# Variants of a minibinder against ribonuclease VapC

Target, bacterial ribonuclease VapC: MNGKCLLDTNIVIGLFAAEPAVMQGLREAEQVFIPSIVIGELYYGALHSTRAEENVVRIEQLVASSAILNCDVVTARHYGGIKNELRREGRPVPENDLWIAALALQYQLTLITRDKHFAEIPDLQ

Starting design, a 67-residue minibinder: QNLPKSPKIPENDEEYVRLFEEFQEAFDALAAASGVTGDPAEFRRRLRALMDDFLERYEAIVERRRQ

A model of the two together, with the target as the first chain:
């Protein structure tokens, strides 16, 4: 397994929730990266929650101590390629998942997820 | 990598809730301290130690529930 890992939103939520399976999966990583898109989804969920202020503080602490990856033109090329391949196969994937997968391909990261949608993306570790 | 979703003990188990709360407090303290130092490798080492401690204590709870 590549020691450099990329997290999707559900995995970060699992870490906040101290989920043992998430803990076991993250324990082996040498470096952990979080897409800025995932941070956006976390903020949306936090502001929609009953404990918004507490959740926002936790997100901000995570951002301050983590490696955050932003999308760029190279990411966009990967995104376009993935989206076209999935369209040909008739297997649509949510837009944010496409961008997360594109980052994983761009930086050759192991994507840690529970979402079976990612299994449909070619060459994704 | 797909991770399983199968918790071995109920989420409202009293020992698990206490362990969960201890982890959240330790994680928040670690993240706050790491934001000041700016050393990602140190954050990762300390987080790994925290996760190892949590998992060891979690498995001890699971084992006691089987007995």
């Amino acid at each position: 397994m590549n020691g450099k890992c990329l997290l999707d939103t559900n995995i970060v939520i699992g870490l906040f929730a101290a989920e043992p399976a998430v803990m076991q999966g993250l324990r082996e990583a040498e470096q952990v990266f979080i897409p800025s898109i995932v941070i956006g989804e976390l903020y949306y969920g936090a502001l929609h929650s009953t404990r918004a202020e507490e959740n926002v503080v936790r997100i901000e602490q995570l951002v301050a101590s983590s490696a955050i990856l932003n999308c760029d033109v190279v990411t966009a090329r990967h995104y376009g390629g993935i989206k076209n391949e999935l369209r040909r196969e008739g297997r649509p994937v949510p837009e944010n998942d496409l961008w997360i997968a594109a980052l994983a391909l761009q930086y050759q990261l192991t994507l840690i997820t529970r979402d079976k949608h990612f299994a449909e993306i070619p060459d994704l570790q | 990598q797909n991770l399983p979703k199968s918790p071995k003990i109920p989420e409202n188990d009293e020992e698990y809730v206490r362990l969960f709360e201890e982890f959240q407090e330790a994680f928040d303290a670690l993240a706050a301290a790491s934001g000041v130092t700016g050393d990602p490798a140190e954050f990762r080492r300390r987080l790994r130690a925290l996760m190892d401690d949590f998992l060891e204590r979690y498995e001890a709870i699971v084992e006691r529930r089987r007995q």

All structures and binding effects described here are computed, and none has been measured.

The site centres on the target's largely helical stretch from L15 to R27 and a second stretch from R58 to S65. The binder's first helix runs past target L15 to A18 toward R58 and Q61, while its second helix covers target P20, M23, L26 and R27. Its N-terminal loop lies beside target L111 to T113. Each variant is made from the best design so far and compared with it.

1. L55F is predicted to diminish binding. In the binder's second helix, L55 rests against target P20, M23, Q24 and R27. The phenylalanine variant cannot be placed reliably on the target, so its contacts are unknown. A rigid aromatic ring may be too bulky for the space that leucine fills.

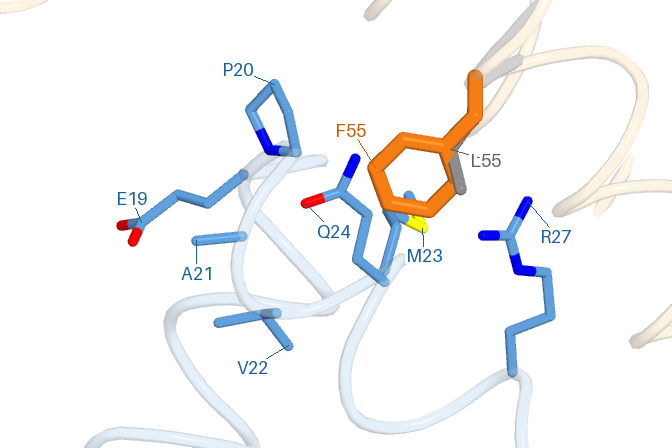
L55F laid onto the earlier design's pose, with the old side chain gray, the new one orange and target residues, including P20, M23, Q24 and R27, blue. Here and below, any dashes link polar atoms that lie close in one sampled model; a bond that most other predictions lack is treated as absent in the text.

2. F54L underperforms in silico. Binder F54, also in the second helix, covers a nonpolar patch formed by target A18, P20 and M23. With leucine, the calculation finds no dependable binding arrangement. Both side chains are hydrophobic, which suggests that the breadth of the ring matters here.

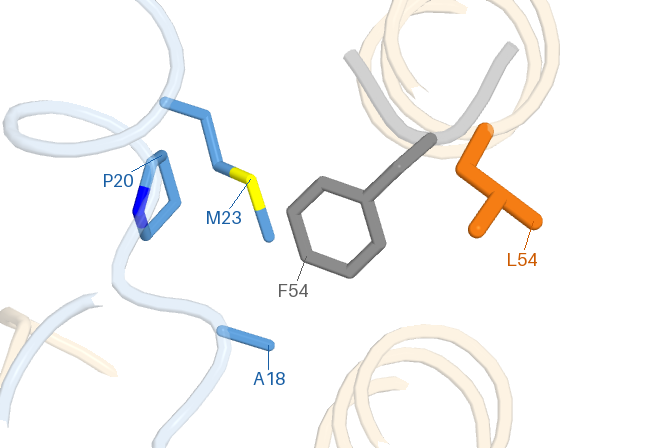
F54L overlaid on the earlier pose, beside target A18, P20 and M23.

3. R44S leaves predicted binding about the same. From the second helix, binder R44 hydrogen-bonds to the backbone of target L26 and A29, whereas serine touches target Q31 and bonds to the backbone of V32. Binder P40 and F43 gain contacts while P4, K5 and R48 lose some. These exchanges may cancel out, and the replacement is not kept.

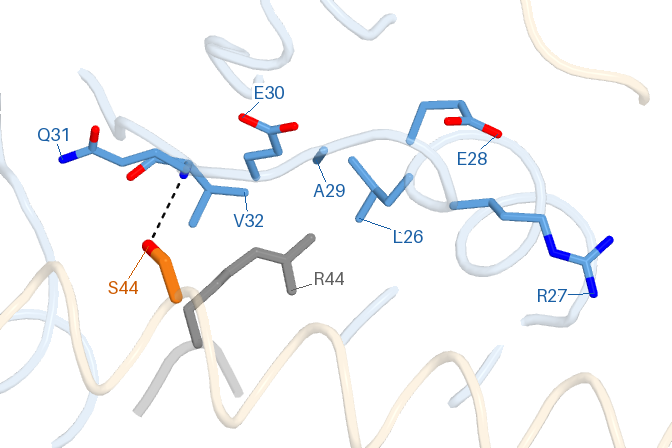
R44S with the target segment from L26 to V32.

4. For L3Q + D28K, the predicted effect is negative. Binder L3 nestles among target I11, V22, G25 and I112, and binder D28 in the first helix forms a salt bridge with target R58. The variant has no trustworthy placement. Glutamine would bring a polar group into nonpolar surroundings and lysine would face a like charge, so either could be responsible.

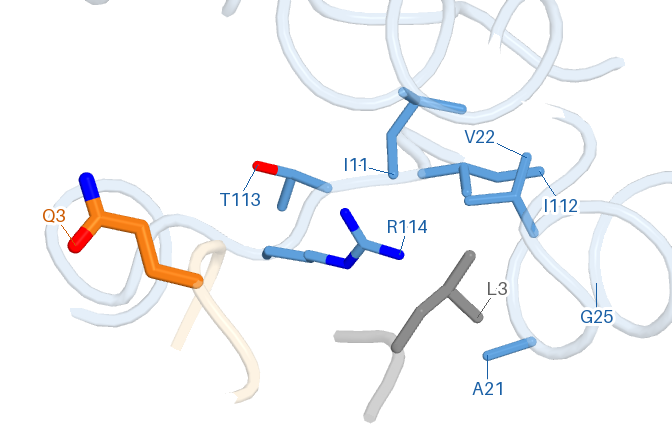
L3Q overlaid on the earlier pose, among target residues including I11, V22, G25 and I112.

5. G35N + F43V is disfavored by the calculation. Binder G35 in the first helix only grazes target A64 and S65, while F43 in the second lies against that same serine. How the variant would sit is uncertain. Asparagine may crowd a close approach, or valine may leave a gap where the ring was, but the paired change cannot separate these possibilities.

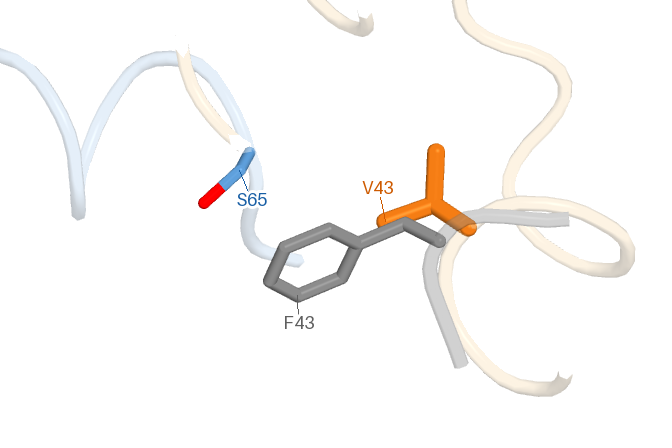
F43V next to target S65.

6. Q1Y makes no appreciable difference in silico. The binder's first residue keeps its backbone hydrogen bonds to target L111 and T113, which need no particular side chain. Tyrosine adds contact with target M1, but binder P4 and K5 lose theirs, and binder D52 loses its salt bridge to target R27. Glutamine stays.

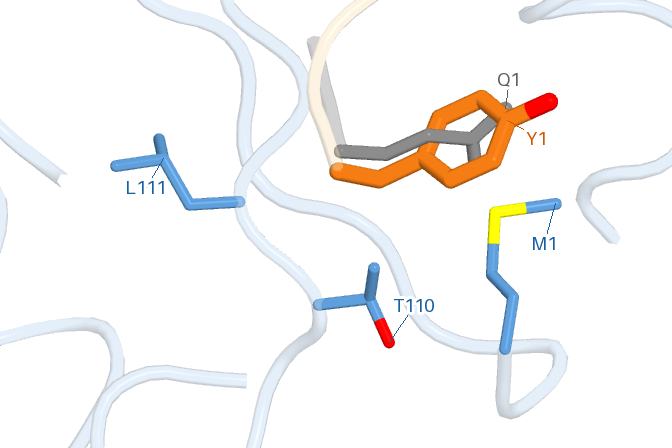
Q1Y with target M1, T110 and L111.

7. With Y58M, the modelled interface deteriorates. Binder Y58 in the second helix lies against target P20, and the methionine variant yields no reliable complex. Aromatic rings often stack well on proline, and a flexible chain probably cannot supply the same flat surface. The starting design remains the best design so far.

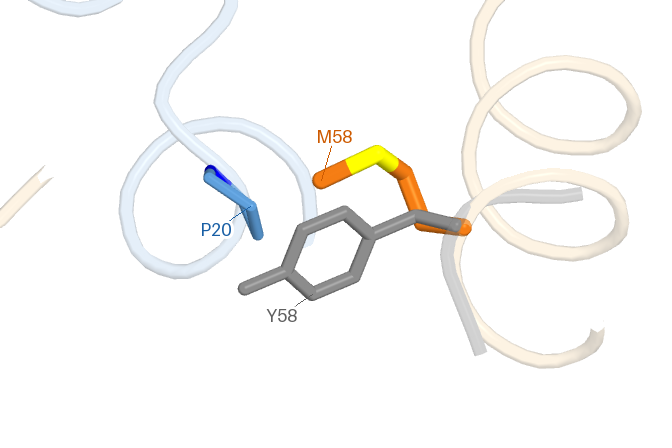
Y58M overlaid on the earlier pose, next to target P20.

8. A31L is predicted to boost binding greatly. Alanine at this first-helix position reaches only target Q61, while leucine also reaches L62. New hydrogen bonds link binder Q24 to target R58 and the backbone of binder G35 to target S65, and binder P40 meets target S66, although binder P4, K5 and D52 lose some packing. The larger nonpolar side chain probably fills space that alanine leaves empty. A31L is carried forward.

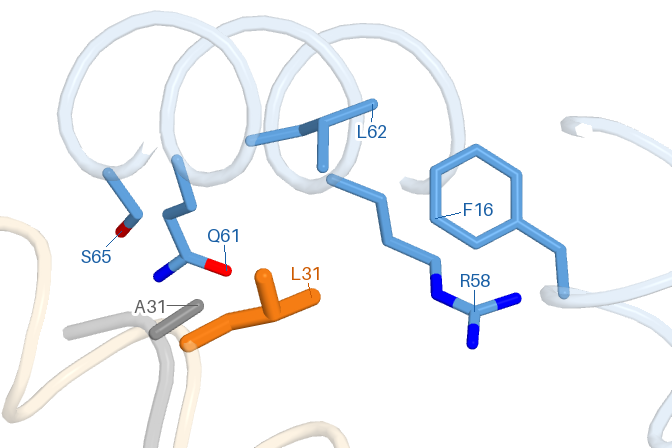
A31L among target F16, R58, Q61, L62 and S65.

9. L55I underperforms the A31L design in silico. Isoleucine keeps leucine's contacts with target P20, M23 and Q24 and also touches R27, so the contacts do not explain the result. Its branch next to the backbone may suit the helix, or the shape of this surface, less well. Leucine is retained.

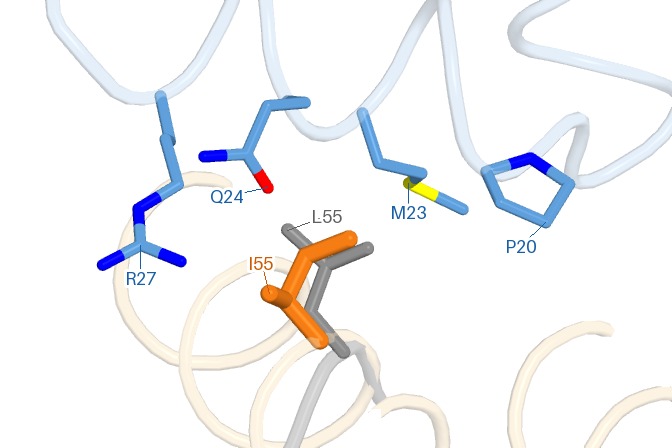
L55I against target P20, M23, Q24 and R27.

10. The predicted effect of F20K is strongly positive. Binder F20 in the first helix touches target A17 and A18, whereas lysine touches only A18. Binder F23 now reaches target L15 and binder L31 reaches target F16, while the hydrogen bond from binder Q24 to target R58 disappears. Removing the ring may let the helix settle more closely onto the nonpolar surface. A positive charge might also suit nearby target E19, though no salt bridge appears. F20K joins A31L in the best design so far.

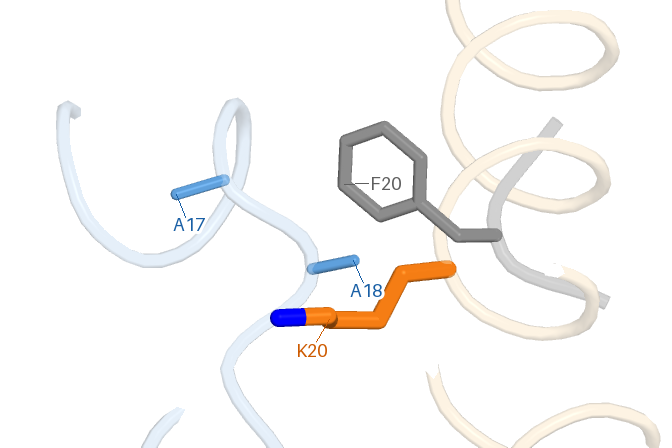
F20K beside target A17 and A18.

11. N2K + F27L is neither favored nor disfavored by the calculation. Binder position 2 only skims the target around T113 with either side chain, and leucine at first-helix position 27 preserves the contacts with target L15 and F16. Binder L3 shifts from target G25 and I112 toward A21 and R114, losing its backbone bond to T113. An aliphatic side chain seems adequate at position 27, at least in this pairing. Neither replacement is kept.

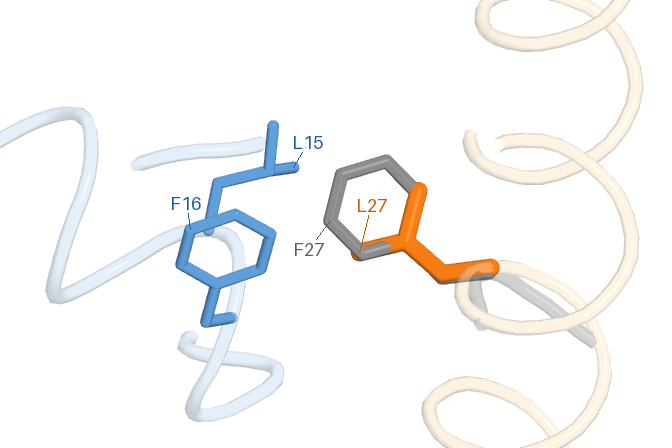
F27L against target L15 and F16.

12. Y16F has an essentially neutral predicted effect. Either ring at binder position 16 leans on target P20, and the other contacts are unchanged. The tyrosine hydroxyl therefore appears to add little to the interface. The design keeps Y16.

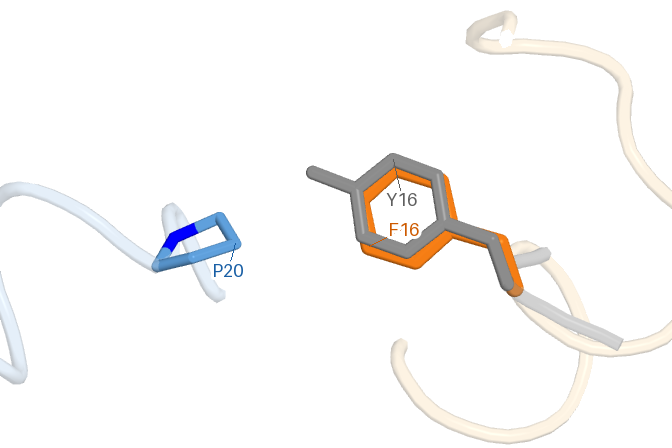
Y16F next to target P20.

13. D52V + L55A is predicted to diminish binding. In the second helix, binder D52 forms a salt bridge with target R27, which valine only brushes. Alanine at binder position 55 still touches target R27 but gives up leucine's contacts with P20, M23 and Q24. The lost charge pair and the lost nonpolar coverage are both plausible causes, and their shares are unknown.

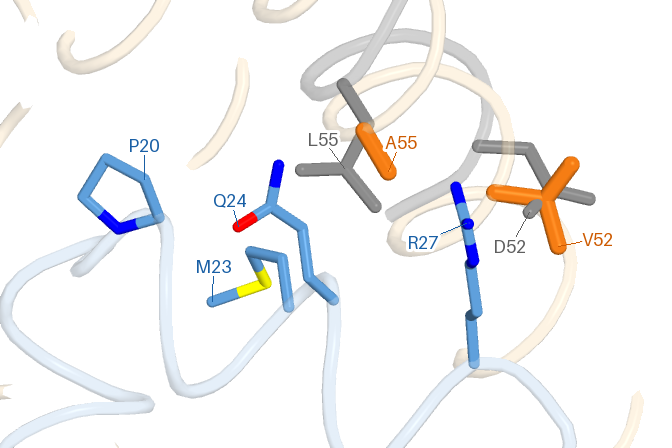
D52V + L55A with target P20, M23, Q24 and R27.

14. Y16I performs about as well in silico as the best design so far. Isoleucine makes no consistent contact in place of tyrosine's with target P20, and binder F54 loses touch with target A18. Together with Y16F, this suggests that binder position 16 is peripheral. The replacement is not adopted.

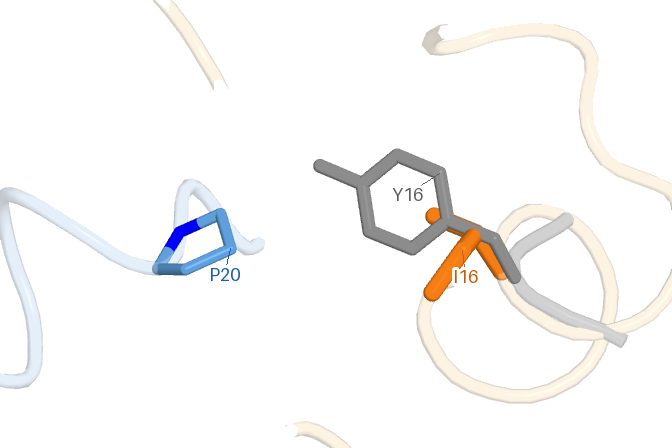
Y16I with target P20.

15. With K20R, the modelled interface holds steady. Arginine touches target A18 just as lysine does. Both are long, flexible and positively charged, which fits the idea that this character, or simply the absence of the ring, suits binder position 20. Lysine stays.

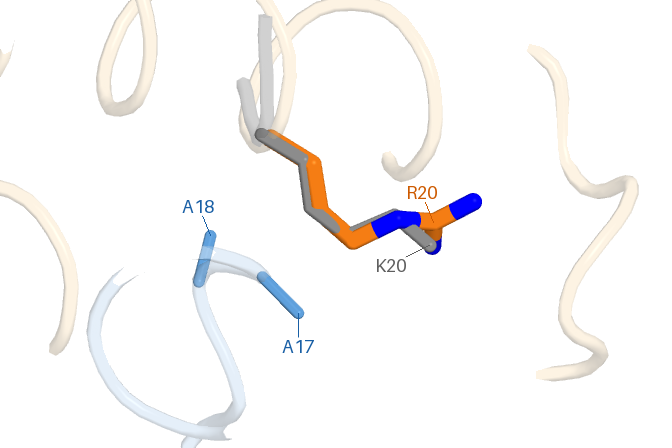
K20R beside target A17 and A18.

16. With Q1S + G35A, the modelled interface improves. Binder S1 lacks the earlier backbone bonds to target L111 and T113 and sits only loosely against that region. Binder A35 keeps the backbone hydrogen bond to target S65 and adds contact with Q61. Binder L3 shifts toward target A21 and R114, as it does in variant 11. Alanine's added packing and its preference for helices offer a plausible explanation, but neither replacement is tested alone, so neither can take the credit. Both are kept.

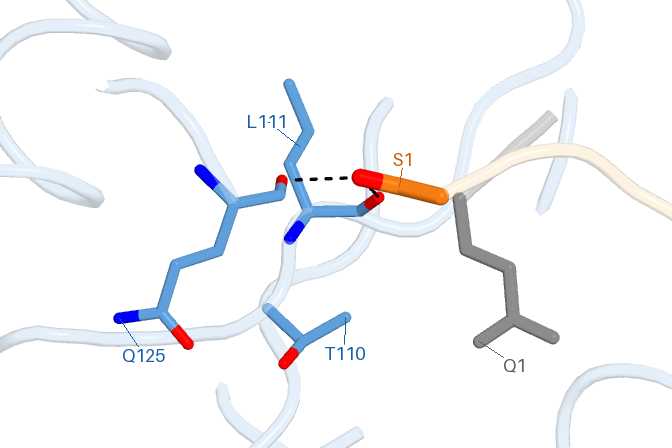
Q1S with target T110, L111 and Q125.

The best design overall is variant 16, which carries Q1S + F20K + A31L + G35A. It far outperforms the starting design in silico, and its interface is predicted with confidence.

Final design: SNLPKSPKIPENDEEYVRLKEEFQEAFDALLAASAVTGDPAEFRRRLRALMDDFLERYEAIVERRRQ

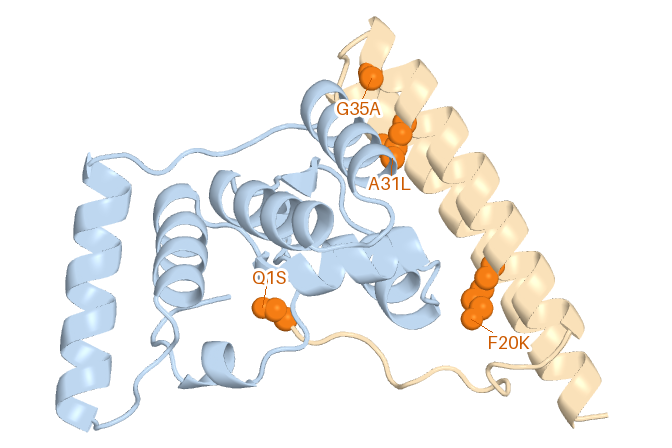
The whole final complex, with the target pale blue, the binder pale orange and the side chains that differ from the start as orange spheres.

The predictions favor a binder that covers this target's nonpolar surface with well-fitted side chains from both helices. On the first helix, F23, F27 and L31 together cover target L15, F16 and L62. Leucine is strongly preferred to alanine at binder position 31 and appears tolerated at 27. Binder position 20 does best with lysine or arginine, and alanine at 35 is favored in combination with serine at 1. On the second helix, the calculation prefers aromatic rings at 54 and 58, beside target P20, and leucine at 55, against target M23 and Q24. Binder D28 and D52 pair with target R58 and R27 and seem worth keeping, although each is changed only alongside another residue. Binder positions 1, 16 and 44 appear more permissive.

The predictions argue against phenylalanine at binder position 20, the loss of either ring at 54 or 58, and phenylalanine or isoleucine at 55. They also disfavor L3Q + D28K, G35N + F43V and D52V + L55A, each of which shrinks a hydrophobic contact residue or makes it polar while altering another position that faces the target.